How does a protein grip a helical surface where greasy side chains lie among charged ones? Covering the nonpolar part sheds water, but any charge buried along the way needs a partner. Our target, a PRD domain-containing protein from Atopobiaceae, poses this problem to a nanobody.

The target sequence, possibly a single domain: MERDELDERIEVLRSCGFVDDAQARELEGMAEALVRECGVSRESEVLATLVTHVAAALRRVREGEPITPLAPETLQDVRESPVYEEALRIQRELLDIISTELPDAEKDFVLVHVGGLLLSQANE

The starting nanobody: QVQLVESGGGLVQAGGSLRLSCAASGRIFRPLLAGWFRQAPGKEREFVAVVFLQDGFIDYAHSVKGRFTISRDNAKNTVYLQMNSLKPEDTAVYYCAVYARSSDGGIEFYWGQGTQVTVSS

Here is the predicted structure of the unmutated complex.
């Protein structure tokens, strides 16, 4: 009957030109994996944010735009997080779904978002 | 019928600035994205700057990042594009757009008529 908010976000990302049809399907698959692996609701703001930031990363790669790497302190905080090993496993799964090879700086941002998602679920 | 109206375009020297405005004539049901797109002669329309209205996320085309700034005045239902350090390559018709949820589950697109920006050397 009606499209949920996550489906709407992915369609907006496709329509404004961040991603093409194939990449939109990859984002859908990525979101499904996160729902399955993390138990996150499809209505989660954190999930929508992660999807949006991956789409922006795909746009940046297509346009040849570099991203400023995360500060070393931020990466160290992620490594010290209680969810770090699980976040790495999930990050690798998500990167396998996305056919575009992301630069290391973009992979690090994905890791941070996955970690944030996991922490949002662990405290509930 | 809701209409988007752009203003602020014109002719400007390279290195100059312009500020575009986009006002809606009425309410748009459940807006999802607002932004600016442009089309130069012989080229496809491209996004310039967008804001995702649910969470406030903003992004820019690589070619304008650092020079253009999108902003909103929610009280006036108006979206702005501040364009600094303009280059001849920025010459295009600039369109304001709002993407909104359609009552049938799709996306409704609202477009302005466009405003010409011409940057001379």
């Amino acid at each position: 009957m009606e499209r949920d908010e996550l489906d709407e976000r992915i369609e907006v990302l496709r329509s404004c030109g961040f991603v093409d049809d194939a990449q939109a399907r990859e984002l859908e698959g990525m979101a499904e994996a996160l729902v399955r692996e993390c138990g996150v609701s499809r209505e989660s703001e954190v999930l929508a944010t992660l999807v949006t930031h991956v789409a922006a990363a795909l746009r940046r790669v297509r346009e040849g735009e570099p991203i400023t790497p995360l500060a070393p302190e931020t990466l160290q905080d992620v490594r010290e997080s209680p969810v770090y090993e699980e976040a790495l496993r999930i990050q690798r799964e998500l990167l396998d779904i996305i056919s575009t090879e992301l630069p290391d700086a973009e992979k690090d941002f994905v890791l941070v978002h996955v970690g944030g998602l996991l922490l949002s679920q662990a405290n509930e | 019928q809701v209409q988007l109206v752009e203003s602020g375009g014109g002719l400007v020297q390279a290195g100059g600035s312009l500020r575009l405005s986009c006002a809606a004539s009425g309410r748009i049901f459940r807006p999802l994205l607002a932004g600016w797109f442009r089309q130069a002669p012989g080229k496809e329309r491209e996004f310039v700057a967008v804001v995702f209205l649910q969470d406030g996320f903003i992004d820019y085309a690589h070619s304008v990042k650092g020079r253009f700034t999108i902003s909103r005045d929610n009280a006036k239902n108006t979206v702005y594009l501040q364009m600094n350090s303009l280059k001849p390559e920025d010459t295009a018709v600039y369109y304001c757009a709002v993407y909104a949820r359609s009552s049938d589950g799709g996306i409704e697109f609202y477009w302005g008529q466009g405003t010409q920006v011409t940057v001379s050397s």

Numbering runs sequentially along each chain, with no antibody scheme, and mutations are always in the binder. Every structure and binding outcome here is a computer prediction, with nothing measured.

## Round 1: Arg101

If we mutate Arg101 to Val in CDR3, the binder is predicted to bind far worse. Arginine forms a salt bridge with target Glu8 and a hydrogen bond to the backbone of target Arg3, whereas valine only rests against Glu8. Binder Arg30 picks up the bridge, apparently without making up the loss here. We keep the starting design.

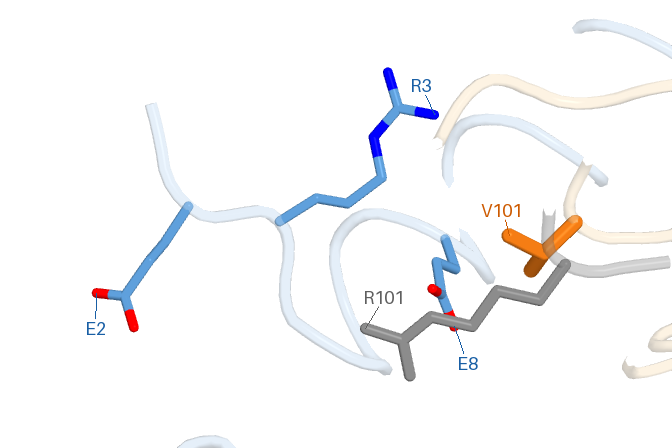
Arg101 to Val near target Glu2, Arg3 and Glu8, with the old side chain gray, the new one orange and target residues blue. Dashes in these pictures mark polar contacts in a single prediction; some don't hold up in repeat predictions, and the text doesn't count them.

## Round 2: Gln54, Tyr99 and Gly105

Swapping in Gln54 to Met, Tyr99 to Ile and Gly105 to Met leaves a much weaker predicted binder. Both methionines only graze the target. Ile99 packs on target Val12, Ser15 and Cys16 but lacks tyrosine's hydrogen bond, and binder Phe52 loses its packing on target Arg9. We cannot single out a culprit.

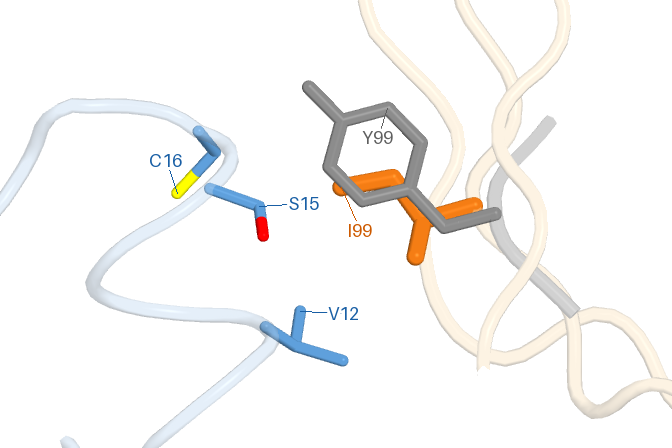
Tyr99 to Ile beside target Val12, Ser15 and Cys16.

## Round 3: Tyr99

Versus the best design so far, the Tyr99 to Phe variant is predicted to be the stronger binder. This CDR3 ring still lies on target Ser15 and Cys16, giving up only the hydrogen bond to the Ser15 backbone. Perhaps that bond does not repay the cost of stripping water from the hydroxyl. Phe99 carries forward.

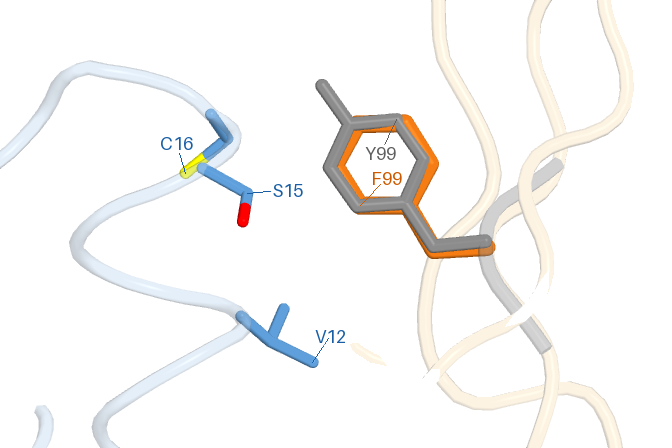
Tyr99 to Phe beside target Val12, Ser15 and Cys16.

## Round 4: Gly105 and Ile107

Our calculations indicate that Gly105 to Ser with Ile107 to Asn strongly disfavors complex formation. Ile107 had covered target Glu11 and Val12, while Gly105 brushed target Arg3. The variant has no reliable pose, so lost nonpolar cover and a stiffer CDR3 are only possible explanations.

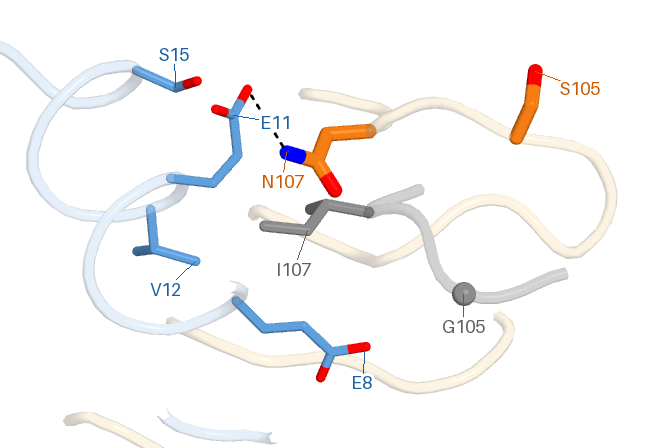
Ile107 to Asn and Gly105 to Ser near target Glu8, Glu11, Val12 and Ser15.

## Round 5: Asp59

If we change Asp59 to Thr in CDR2, predicted binding becomes far worse. The aspartate packs on target Phe18 and forms a salt bridge with target Arg59. Neutral threonine cannot supply that charge, a likely reason the complex no longer settles into a convincing arrangement.

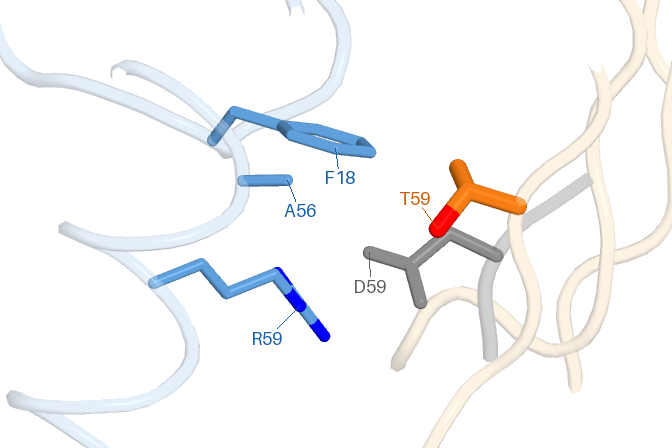
Asp59 to Thr near target Phe18, Ala56 and Arg59.

## Round 6: Phe52 and Phe109

Introducing Phe52 to Trp and Phe109 to Tyr gives a much weaker binder in the model. Tryptophan keeps target Arg9, Val12 and Leu13 but loses Phe18, while Tyr109 adds hydrogen bonds to target Glu11 and Ser15. Binder Leu33, Phe57 and Tyr60 lose contacts too, suggesting that the extra bulk unsettles the fit.

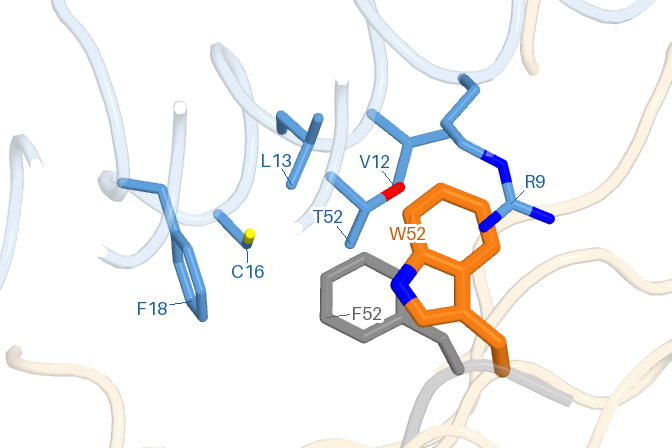
Phe52 to Trp among target Arg9, Val12, Leu13, Cys16, Phe18 and Thr52.

## Round 7: Leu33, Gln54 and Arg101

Against the best design so far, the variant with Leu33 to Ala, Gln54 to Ser and Arg101 to Val is predicted to bind more strongly. Alanine largely withdraws from target Val12 and Cys16, and binder Phe99 now reaches Val12. Serine preserves a hydrogen bond that Gln54 was by now making to target Arg9. Binder Arg30 again inherits the salt bridge to target Glu8.

Notice that Val101, costly in round 1, is tolerated in this company. The contacts do not explain the reversal or tell us which mutation helps. All three carry forward.

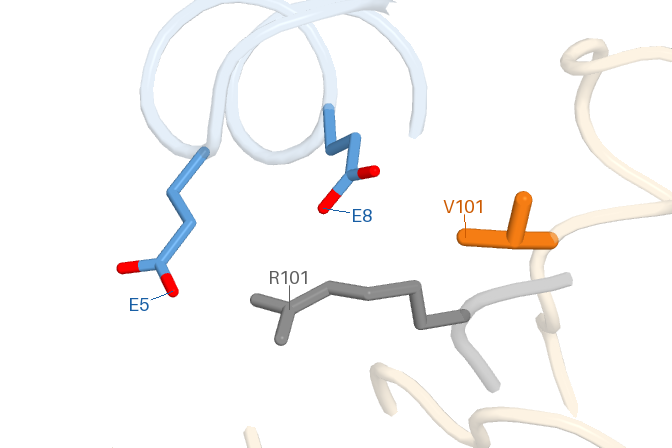
Arg101 to Val near target Glu5 and Glu8.

## Round 8: Val50, Asp59 and Phe109

By our calculations, combining Val50 to Asn, Asp59 to Val and Phe109 to Asn heavily disfavors the complex. Asn50 gives up valine's packing on target Cys16 and Phe18. Val59 retains Phe18 but cannot pair with target Arg59, which binder Phe47 and Tyr60 also release. Asn109's new hydrogen bond to target Ser15 seems poor compensation.

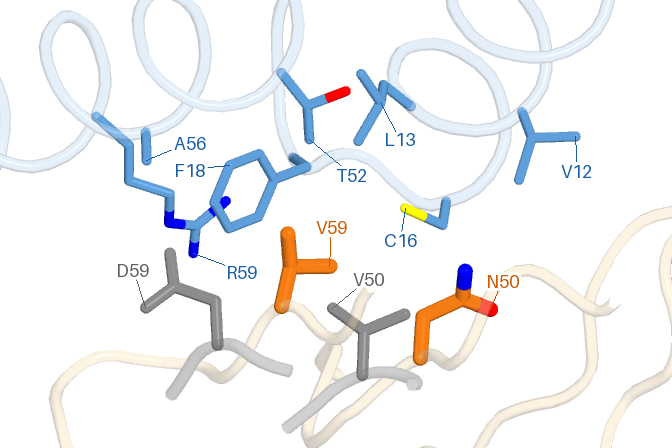
Asp59 to Val and Val50 to Asn near target Val12, Leu13, Cys16, Phe18, Thr52, Ala56 and Arg59.

## Round 9: Phe52

If Phe52 becomes Gly, the binder is expected to bind far worse. This CDR2 ring spans target Val12, Leu13 and the side chain of Arg9. No trustworthy pose emerges without it, plausibly because glycine leaves a hole and loosens the loop.

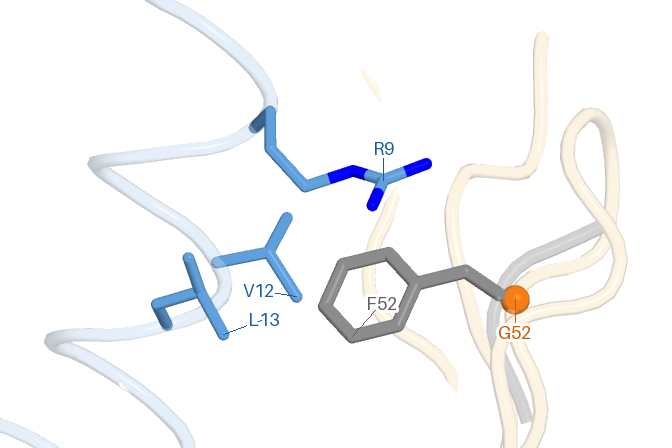
Phe52 to Gly, laid onto the earlier design's pose, with target Arg9, Val12 and Leu13.

## Round 10: Ala33 and Phe99

Swapping in Ala33 to Thr and Phe99 to Tyr leaves a far weaker predicted binder, whose placement is uncertain. Before, Ala33 skimmed target Val12, and Phe99 covered target Val12, Ser15 and Cys16. Both mutations bring hydroxyls toward this mostly nonpolar patch, which may be the trouble, consistent with round 3.

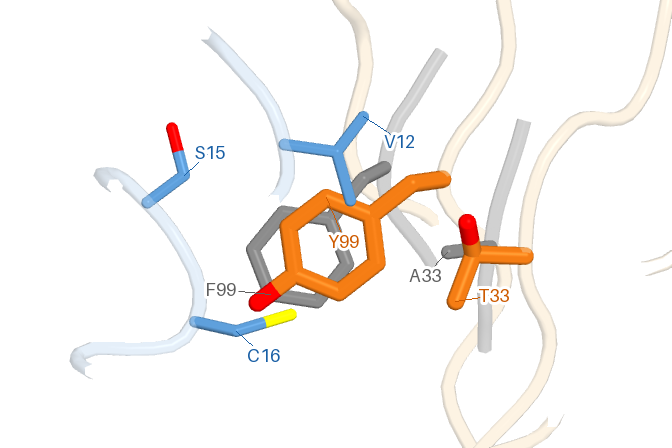
Phe99 to Tyr and Ala33 to Thr near target Val12, Ser15 and Cys16.

## Round 11: Ile107 and Phe109

Compared with the best design so far, the variant with Ile107 to Leu and Phe109 to Thr is computed to be the stronger binder. Isoleucine was touching only target Glu11, whereas leucine also reaches target Arg3 and Glu8, presumably along their carbon stems. Thr109 gives up the ring's contact with target Ser15. The wider packing may account for the gain, though neither mutation is tested alone. Both carry forward.

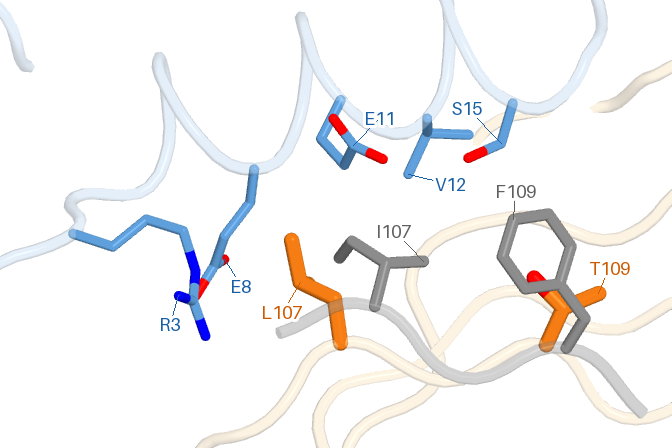
Ile107 to Leu and Phe109 to Thr near target Arg3, Glu8, Glu11, Val12 and Ser15.

## Round 12: Ser54, Asp55 and Asp59

Our calculations indicate that Ser54 to Glu, Asp55 to Gln and Asp59 to Trp together strongly disfavor binding. Glu54 trades a hydrogen bond with target Arg9 for a like charge near target Glu5. The salt bridges from Asp55 to target Arg9 and from Asp59 to target Arg59 both vanish. Tryptophan packs on target Phe18 and Ala56, but binder Val50 loses its contacts. Poorer charge matching probably contributes.

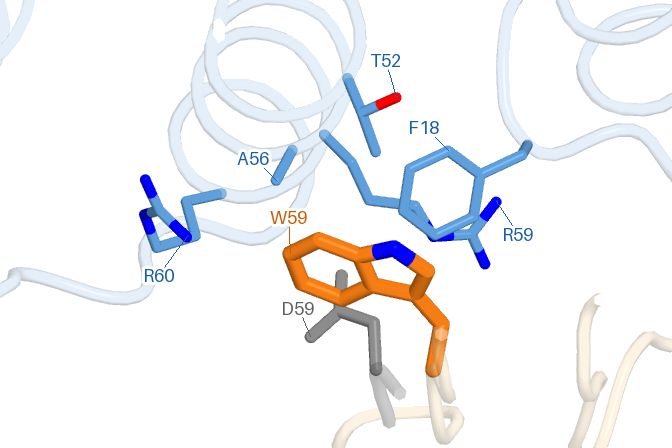
Asp59 to Trp near target Phe18, Thr52, Ala56, Arg59 and Arg60.

## Round 13: Leu32 and Phe99

If we mutate Leu32 to Met and Phe99 to Leu, predicted binding is worse. In CDR1, methionine keeps leucine's contacts with target Glu8 and Val12. Leu99 holds target Val12 and Cys16 but misses Ser15, so a flat ring may cover this stretch better, although Met32 could share the blame.

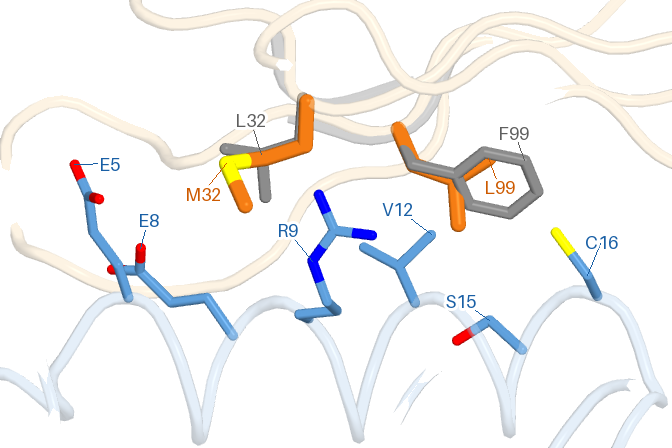
Phe99 to Leu and Leu32 to Met near target Glu5, Glu8, Arg9, Val12, Ser15 and Cys16.

## Round 14: Leu53 and Gly106

Introducing Leu53 to Pro and Gly106 to Arg leaves a binder predicted to be about equally good. Position 53 has no lasting target contact either way, and position 106 loses only a glancing touch on target Arg3. Both seem peripheral, and we adopt neither mutation.

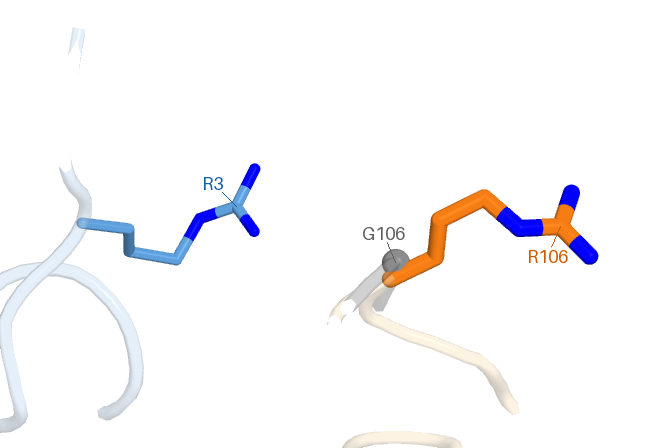
Gly106 to Arg near target Arg3.

## Round 15: Phe57

Versus the best design so far, the Phe57 to Thr variant is predicted to be much the weaker binder. The CDR2 ring rests on target Thr52, which the short threonine scarcely reaches. Binder Val50, His62 and Lys65 also lose contacts, so the ring may help seat the wider interface.

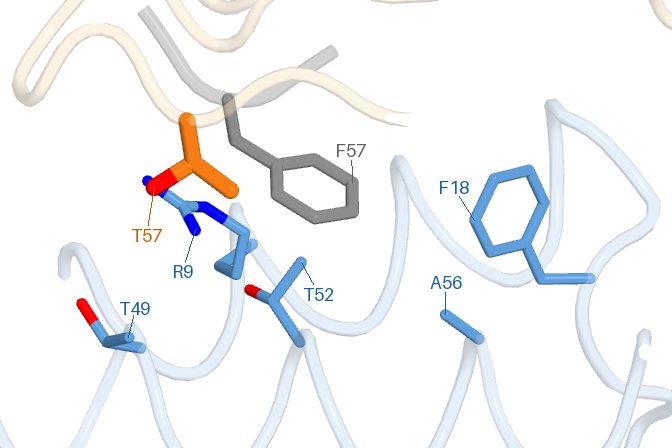
Phe57 to Thr near target Arg9, Phe18, Thr49, Thr52 and Ala56.

## Round 16: Val50 and Gly106

In our calculations, Val50 to Asp with Gly106 to Arg greatly disfavors complex formation. Aspartate keeps target Phe18 but loses target Cys16, while Arg106, like the glycine, merely brushes target Arg3. Since Arg106 was tolerated in round 14, the likelier problem is a charge pressed against a nonpolar patch.

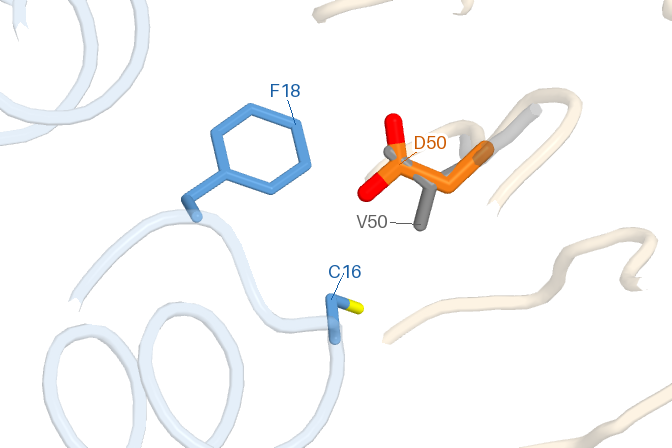
Val50 to Asp beside target Cys16 and Phe18.

## Round 17: Arg30 and Phe57

If we make Arg30 to Leu and Phe57 to Met, the binder is predicted to bind far worse, with no dependable pose. We remove both the CDR1 charge paired with target Glu8 and the ring on target Thr52. Either loss could matter.

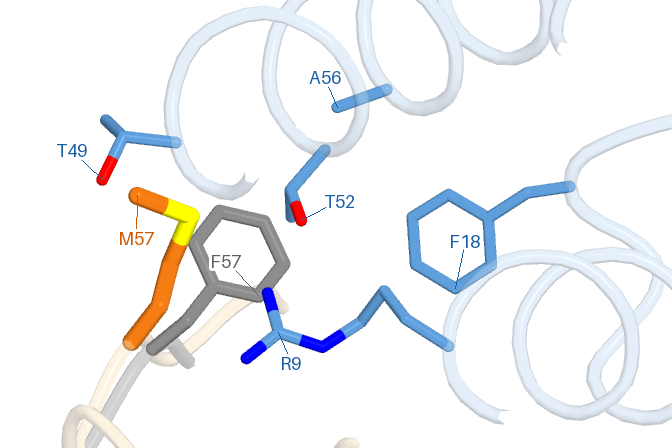
Phe57 to Met near target Arg9, Phe18, Thr49, Thr52 and Ala56.

## The design and its lessons

The best design overall comes from round 11. It carries Ala33, Ser54, Phe99, Val101, Leu107 and Thr109, has a confidently modelled interface, and is predicted to bind far better than the start.

Its sequence: QVQLVESGGGLVQAGGSLRLSCAASGRIFRPLAAGWFRQAPGKEREFVAVVFLSDGFIDYAHSVKGRFTISRDNAKNTVYLQMNSLKPEDTAVYYCAVFAVSSDGGLETYWGQGTQVTVSS

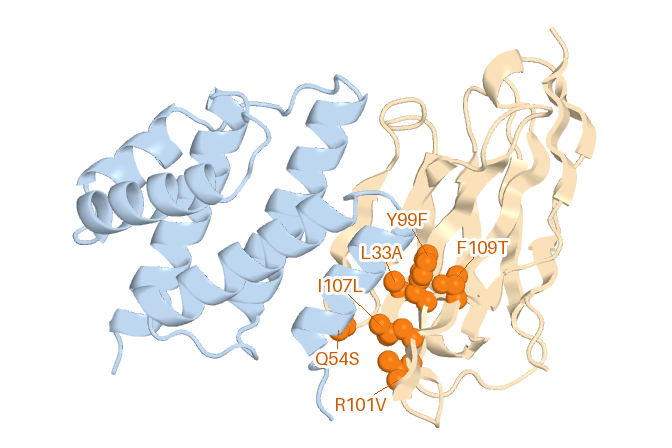
The whole final complex, with the target pale blue, the binder pale orange and side chains that differ from the start as orange spheres.

So what does this target want? The predictions favor nonpolar cover over target Val12, Leu13, Cys16 and Phe18, supplied by binder Leu32, Val50, Phe52 and Phe99, with framework Phe37 and Phe47. They favor a ring at binder position 57 against target Thr52, and an aliphatic side chain at 107 along target Arg3, Glu8 and Glu11.

Around that core, they favor matched charges: binder Asp59 with target Arg59 most clearly, then binder Asp55 with target Arg9 and binder Arg30 with target Glu8. Binder Tyr60, His62 and Lys65 add framework contacts that no round tests directly.

The predictions argue against shrinking binder Phe52 or Phe57, neutralizing Asp59, or placing polar groups at binder positions 50 and 99. And they caution us against counting hydrogen bonds, because the favored designs give some up while keeping the greasy center covered.